Nanobody design against a bacterial LuxR-type helix-turn-helix domain

The starting design is a 123-residue nanobody that sits with all three CDR loops against a mostly helical face of its target, a bacterial HTH luxR-type domain-containing protein. All structures and outcomes here are model predictions, not experimental results.

Target sequence: MNSETTKPTQPSPLTRQEHNLLVQLAEGSTRTQVAKAWDISVSRVNLLMREVEKKLGARTTEHAVAIAIRSGWH

Starting nanobody: QVKLEESGGGSVQAGGSLRLSCAASGHTPYYAAMGWFRQVPGKEREGVARINTFSDKTWYADSVRDRFTISQDNAKNTVYLQMNSLKLEDTAIYYCTLFEKSDYDDSWKPKVWGQGTQVTVSS

Modelled complex:
Amino acid sequence: MNSETTKPTQPSPLTRQEHNLLVQLAEGSTRTQVAKAWDISVSRVNLLMREVEKKLGARTTEHAVAIAIRSGWH
Amino acid sequence: QVKLEESGGGSVQAGGSLRLSCAASGHTPYYAAMGWFRQVPGKEREGVARINTFSDKTWYADSVRDRFTISQDNAKNTVYLQMNSLKLEDTAIYYCTLFEKSDYDDSWKPKVWGQGTQVTVSS
């Protein structure tokens, strides 16, 4: 009898804020627009994006978005 | 569609405490702040507390400063309002609210409203 065991879904390495950054960029926001919308500095947005790229092994914003979509993180 | 789920309201004696919760779900990446308004019937809604969910900066109305504390669990997209030393004047319907930062005047604009939860303080 095949016993269907549910594997735990691998959790996203991204925080909720990191996911939200990718969503806004994928929807066409610039980093400056994200910074204004969140009332934080552009430098802080850039640091956040650098961390996202590191966590995902991404070379670009578009690559990071593609990885997140393929992995079911969004 | 964005949904807000409020909980924690109810009745309490003056001097008591209540804790309100509000969880947001749906497409929320543009709402950088969450918080509460309250309304006494026949009066205008007034802001109570707001937290920027990205910076943790807070704001409180003078009438509740030092008695109410807003906090968040960012992973759950949830904010909490700890309401201590409750007074009769705190009796109201409390509405959870999501805010956007205005492009034009740098104000926080309420955009999404919860259904409201009643808080009743009795002597």

Numbering runs sequentially along each chain and follows no antibody scheme. In CDR1, His27, Pro29 and Tyr30 lie along the target helix bearing Asn20, Val23, Gln24 and Glu27. In CDR2, Asn52, Thr53 and Phe54 meet target Gln17, Trp38 and Arg44. CDR3 reaches target Lys36, Ala37 and Asp39, while framework Asn77 rests on target Arg16. Each mutant is made from the running best and compared with it.

Mutant 1. Phe54Trp and Ser55Pro alter CDR2, where Phe54 packs against target Gln17 and Trp38 and Ser55 grazes target Ile40 and Arg44. The predicted affinity trails that of the running best by a wide margin. No reliable pose emerges; the larger ring may not fit, or proline may distort the loop.

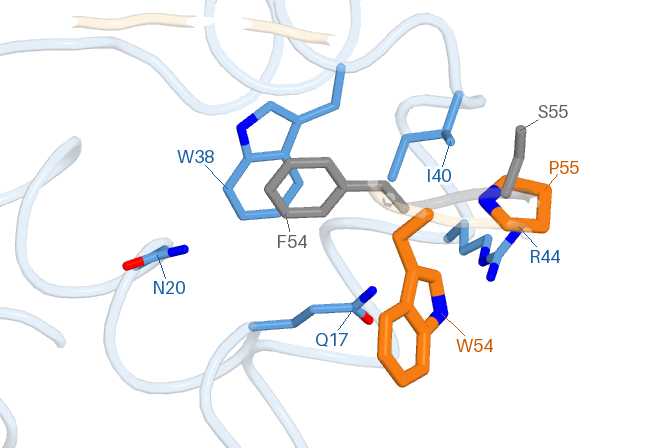
Phe54Trp and Ser55Pro overlaid on the earlier pose near target Gln17, Trp38 and Arg44, with old side chains gray, new ones orange and target residues blue. Throughout, dashed lines are the polar contacts of just the one model drawn; the description keeps to bonds found in a majority of the models.

Mutant 2. Pro29Trp replaces a CDR1 residue lying against target Asn20 and Val23, and Asp103Tyr a CDR3 residue against target Lys36. The pair is predicted to leave affinity lower. The binder's placement becomes uncertain, perhaps because one of the bulky rings lacks room.

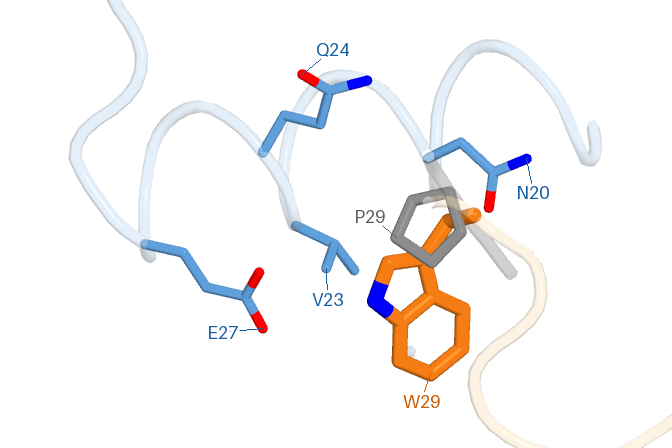
Pro29Trp overlaid on the earlier pose beside target Asn20, Val23, Gln24 and Glu27.

Mutant 3. Tyr30Phe removes the hydroxyl from a residue that packs on target Gln24 and hydrogen bonds to target Glu27, while Asp106Thr changes a CDR3 residue without lasting contact. For predicted binding, the combination is harmful. No dependable pose results. Losing the hydroxyl is a plausible cause, though Asp106Thr may contribute.

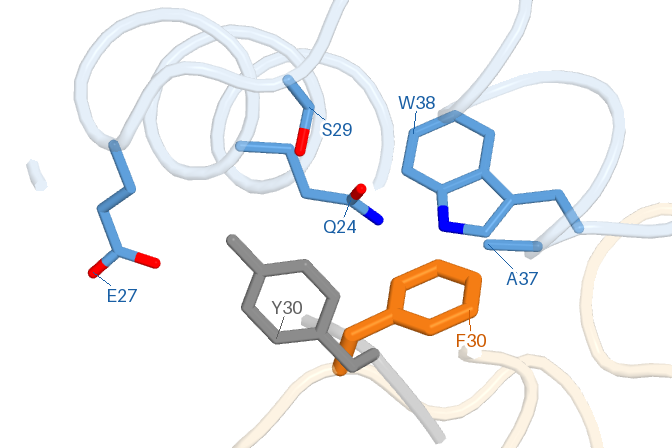
Tyr30Phe overlaid on the earlier pose near target Gln24, Glu27 and Trp38.

Mutant 4. Ser55Thr enlarges a residue at the interface edge, and Lys101Gly removes a CDR3 side chain that lies on target Ala37 and forms a salt bridge with target Asp39. For modelled binding, this is strongly detrimental. The complex has no convincing arrangement, and the missing positive charge is the likelier culprit.

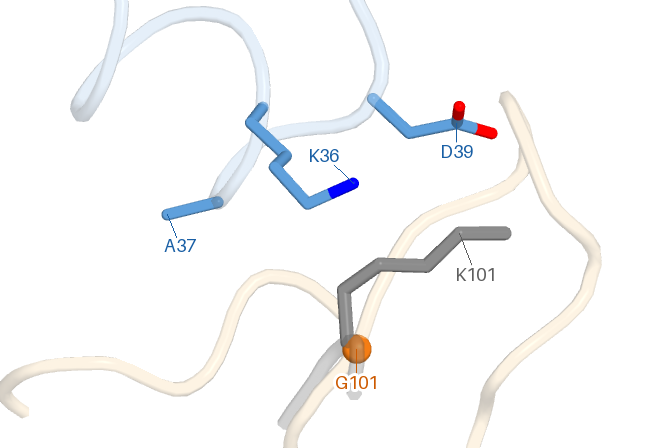
Lys101Gly overlaid on the earlier pose beside target Lys36, Ala37 and Asp39.

Mutant 5. Ala32Gly removes a CDR1 methyl group resting on target Trp38, and Ser102Thr alters a CDR3 residue with no regular contact. Under these mutations, predicted affinity moves sharply downward. The pose is unresolved; glycine may both lose packing and loosen the loop.

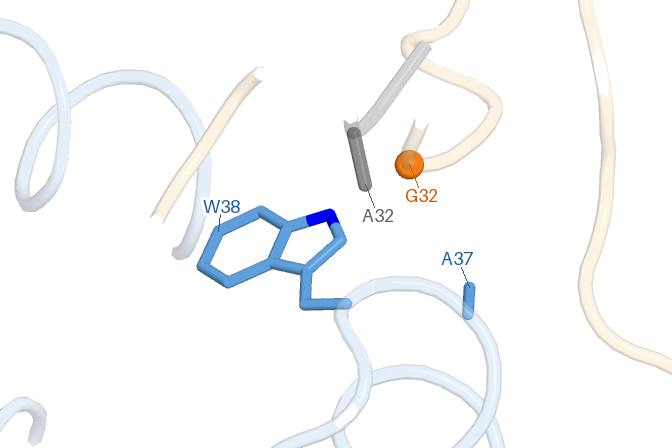
Ala32Gly beside target Ala37 and Trp38.

Mutant 6. Thr28Ser trims a CDR1 residue that brushes target Arg16, and Asp106Lys reverses a charge that makes no consistent contact. What they produce is weaker predicted binding, without a trustworthy pose. The original contacts are too sparse to explain this.

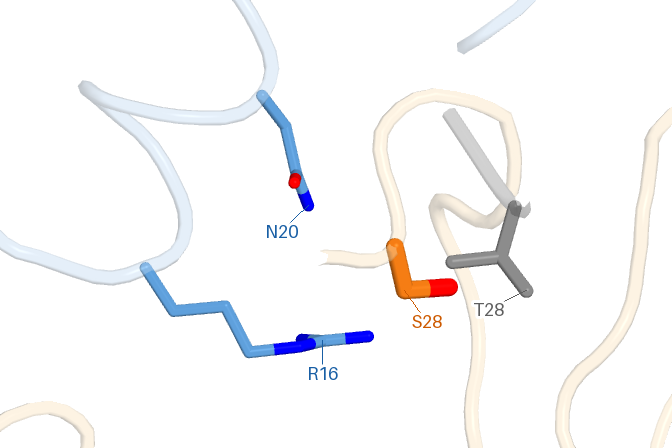
Thr28Ser beside target Arg16 and Asn20.

Mutant 7. Phe54Tyr adds a hydroxyl to the ring against target Gln17 and Trp38, and Lys101Arg swaps the cation paired with target Asp39. The predicted affinity exceeds that of the running best. Tyr54 retains its packing and gains a hydrogen bond to target Asn20, while Arg101 keeps the salt bridge. The added bond may help, but the two effects cannot be separated. Both mutations carry forward.

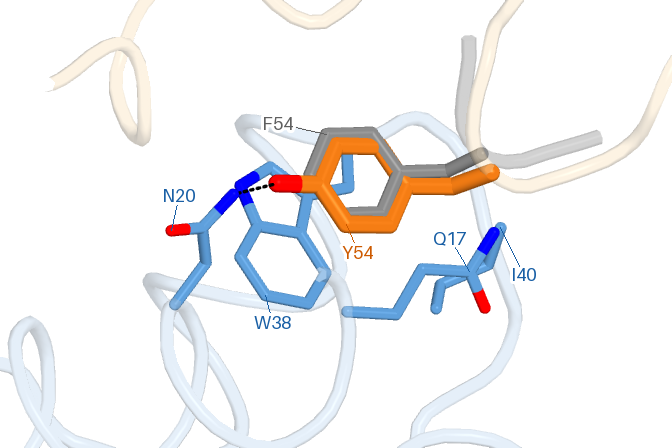
Phe54Tyr among target Gln17, Asn20, Trp38 and Ile40.

Mutant 8. Gly26Asp changes a CDR1 residue with no stable contact, and Trp108Phe shrinks a CDR3 ring lying on target Asp39. It would seem from the prediction that they leave affinity higher. Asp26 makes no stable contact either, and Phe108 only skims Asp39. However, binder His27 leaves target Val23 for target Arg16 and His19, so the gain may come from a resettled CDR1. Both mutations are kept.

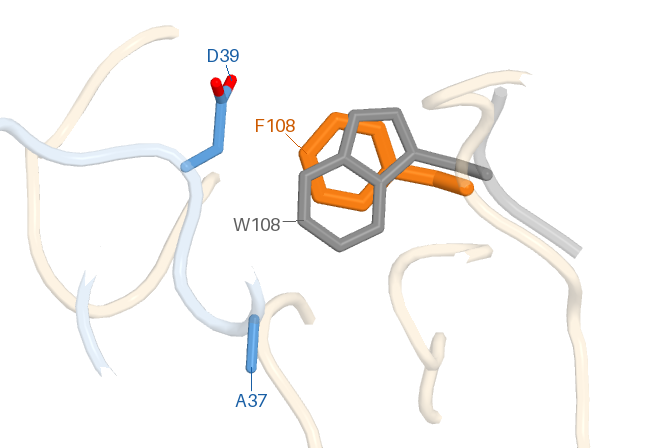
Trp108Phe beside target Ala37 and Asp39.

Mutant 9. Thr28Gln and Thr53Trp replace two residues at target Arg16, the first now hydrogen bonded to it and the second packed against it. For predicted binding, the pair is harmful. Trp53 keeps its predecessor's contacts, but Gln28 loses the bond, and binder His27 and Asn74 each lose an Arg16 contact. The looser hold on that arginine probably matters.

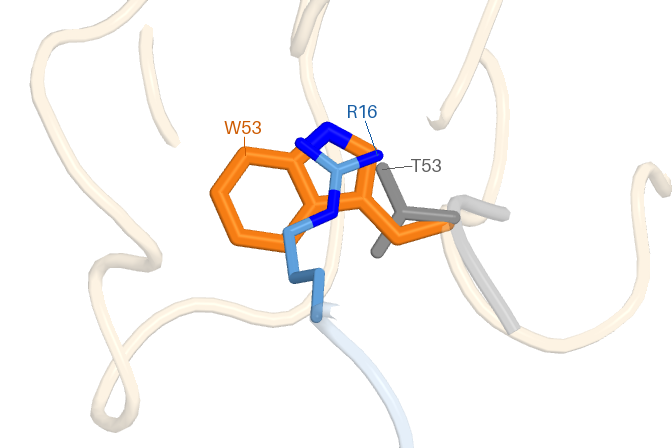
Thr53Trp beside target Arg16.

Mutant 10. Thr53Leu alone changes the CDR2 residue that packs on target Arg16 and bonds through its backbone to target Gln17. For modelled binding, the mutation is beneficial. Leu53 has the same partners, so the contacts offer no direct explanation, though leucine may better cover the arginine's hydrocarbon stem. This mutant becomes the running best.

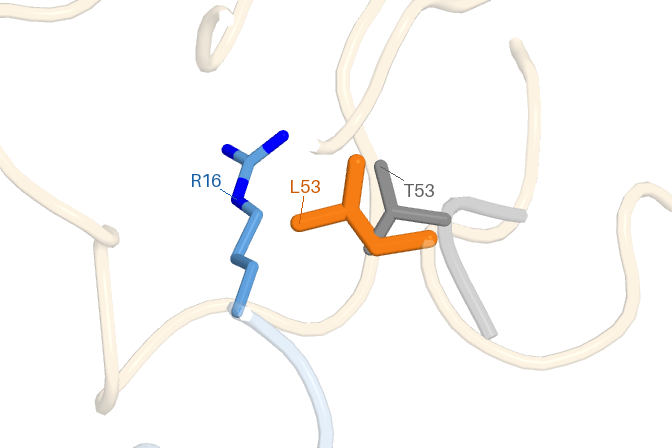
Thr53Leu beside target Arg16.

Mutant 11. Ser55Asn and Lys57Leu alter CDR2, where the serine grazes target Ile40 and Arg44 and the lysine has no persistent partner. Under these mutations, predicted affinity stays about level. Asn55 bonds to the backbone of target Asp39, while binder Tyr54 loses its packing on Ile40, so gain and loss may cancel. Neither mutation is kept.

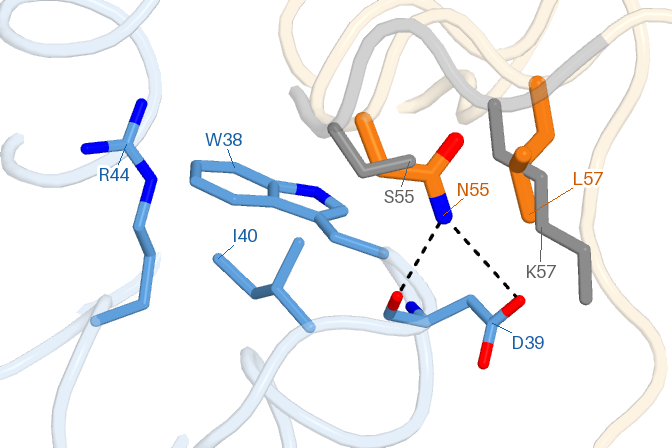
Ser55Asn and Lys57Leu near target Trp38, Asp39, Ile40 and Arg44.

Mutant 12. Tyr30Thr shortens a residue that now lies against target Val23 and Glu27 and hydrogen bonds to the latter. What it produces is much weaker predicted binding. Thr30 merely brushes target Gln24, and binder His27 loses its backbone bonds to target Arg16 and Asn20. Threonine has a hydroxyl but apparently lacks tyrosine's reach and packing surface.

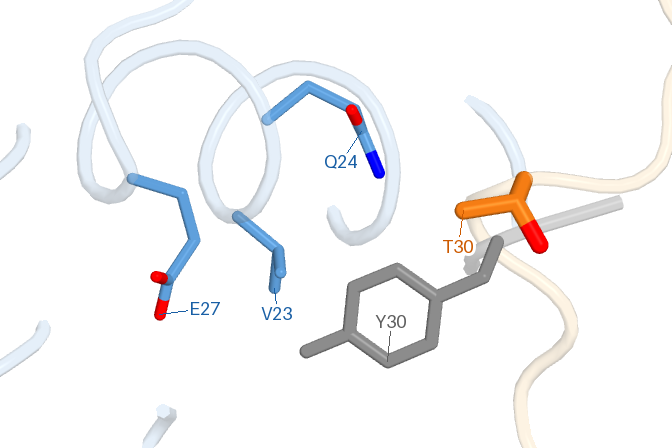
Tyr30Thr beside target Val23, Gln24 and Glu27.

Mutant 13. Pro29Val replaces the proline against target Asn20 and Val23, and Arg101Gln neutralizes the residue that pairs with target Asp39 and bonds to the backbone of target Lys36. The predicted affinity falls far below that of the running best. Val29 keeps the proline's contacts, but Gln101 only grazes target Ala37 and binder His27 loses several contacts. Binder Lys57 picks up Asp39, apparently without compensating. Either mutation could be responsible.

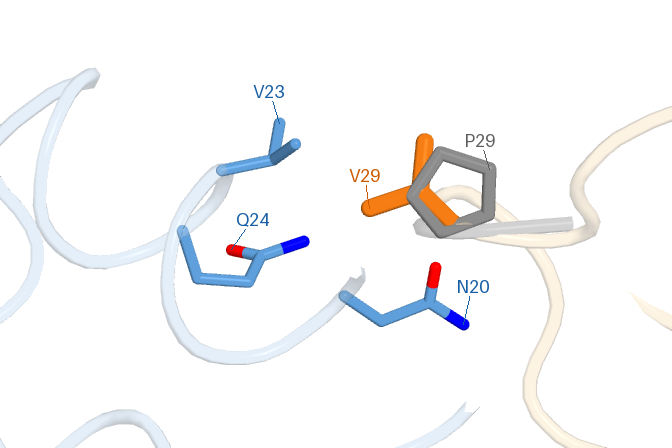
Pro29Val beside target Asn20, Val23 and Gln24.

Mutant 14. Pro29Ala changes that same proline on target Asn20 and Val23, and Lys57Asn a residue without a steady partner. The pair is expected to leave affinity lower. Ala29 preserves the local packing and binder Asp26 gains a salt bridge to target Arg16, yet binder His27 comes away from Arg16 and target His19. Proline's rigidity may be what positions the loop.

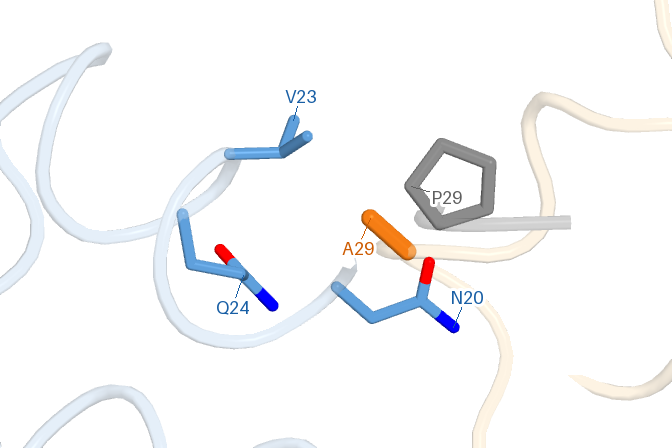
Pro29Ala beside target Asn20, Val23 and Gln24.

Mutant 15. His27Phe replaces a residue that packs on target Arg16 and His19 and makes backbone hydrogen bonds to Arg16 and target Asn20. For predicted binding, this is very harmful. Phe27 touches all three but makes neither bond, and binder Tyr30 slips off target Val23. The larger, nonpolar ring probably displaces the CDR1 backbone.

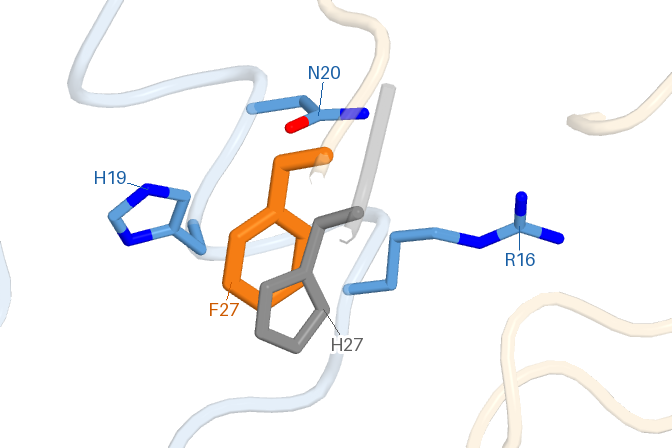
His27Phe beside target Arg16, His19 and Asn20.

Mutant 16. His27Phe is combined with Tyr30Pro, changing the residues that hold target Arg16 and Asn20 at one end of CDR1 and target Val23 and Glu27 at the other. For modelled binding, the pair is severely detrimental. Phe27 packs only on Arg16, Pro30 finds no lasting partner, and binder Thr28 and Pro29 lose hydrogen bonds. This fits the cost of replacing either residue alone.

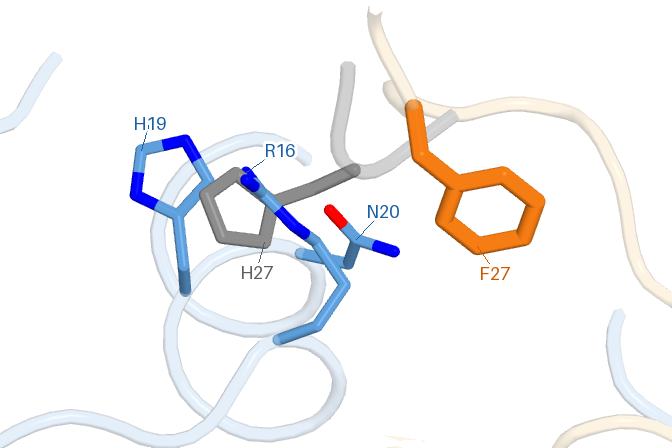
His27Phe, from the double mutant, beside target Arg16, His19 and Asn20.

Mutant 17. Leu53Asn makes the residue against target Arg16 polar, and Asp106Glu lengthens one that now forms a salt bridge with target Lys36. Under these mutations, computed affinity drops steeply. Asn53 keeps its backbone bond to target Gln17 but no longer packs on Arg16, and Glu106 hardly reaches Lys36. Both losses may count, and the second suggests that length matters as well as charge.

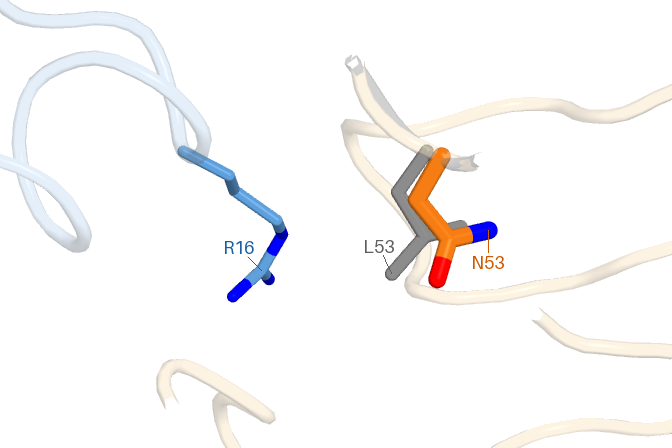
Leu53Asn beside target Arg16.

Mutant 18. Pro29Gln alone replaces the proline that rests on target Asn20 and Val23 and bonds through its backbone to target Gln24. What it produces is far weaker predicted binding. Gln29 retains those contacts, but binder His27 again loses target Arg16 and His19. As with valine and alanine, this suggests that proline matters chiefly for shaping CDR1.

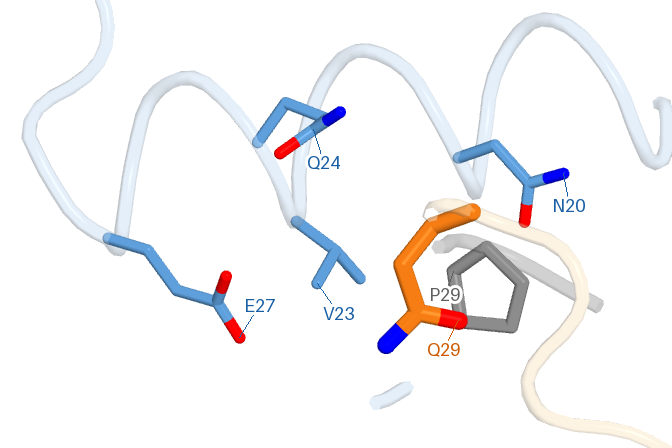
Pro29Gln beside target Asn20, Val23, Gln24 and Glu27.

Mutant 19. Leu53Thr restores the original residue at target Arg16, and Tyr54Leu replaces a ring that packs among target Gln17, Asn20, Trp38 and Ile40 and bonds to Asn20. The predicted affinity trails that of the running best badly, and no credible pose remains. The reversion undoes an earlier gain, and Leu54 probably adds to the loss by lacking both ring and hydroxyl.

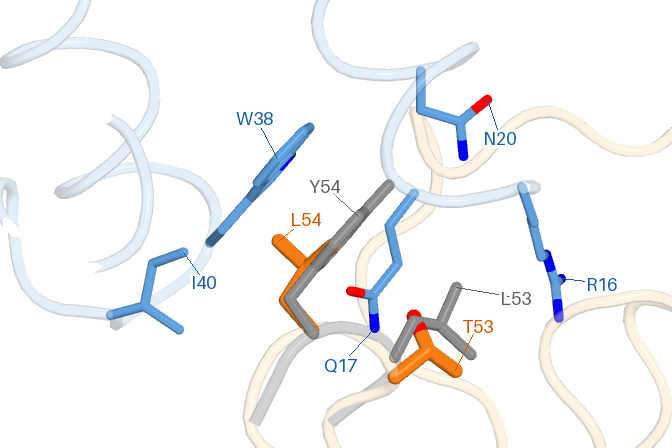
Leu53Thr and Tyr54Leu overlaid on the earlier pose near target Arg16, Gln17, Asn20, Trp38 and Ile40.

The best design overall is mutant 10, carrying Gly26Asp, Thr53Leu, Phe54Tyr, Lys101Arg and Trp108Phe. It is predicted to bind far better than the starting design, with a confidently modelled interface.

Final nanobody: QVKLEESGGGSVQAGGSLRLSCAASDHTPYYAAMGWFRQVPGKEREGVARINLYSDKTWYADSVRDRFTISQDNAKNTVYLQMNSLKLEDTAIYYCTLFERSDYDDSFKPKVWGQGTQVTVSS

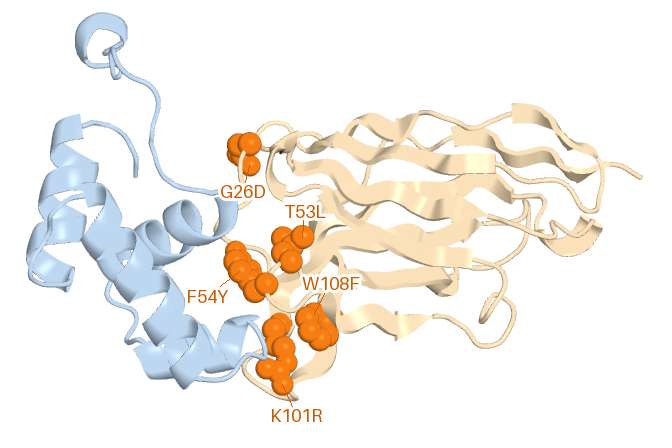
The whole final complex, with the target pale blue, the binder pale orange and side chains that differ from the start as orange spheres.

The predictions favor a binder whose CDR1 follows the target helix from Arg16 to Glu27, with histidine at 27, a rigid proline at 29 and a long, hydrogen-bonding tyrosine at 30. They also favor enclosing target Arg16 with leucine at 53 and hydrogen bonds from binder Thr28, Asn74 and Asn77.

With less certainty, since these positions changed only in pairs, the predictions favor tyrosine at 54 between target Asn20 and Trp38, a cation at 101 for target Asp39, and a short acidic side chain at 106 for target Lys36. Positions 55 and 57 appear to tolerate some change. The things to avoid are shortening Tyr30, removing the charge at 101, and any substitution that pulls His27 off the target helix, even one that preserves its own contacts.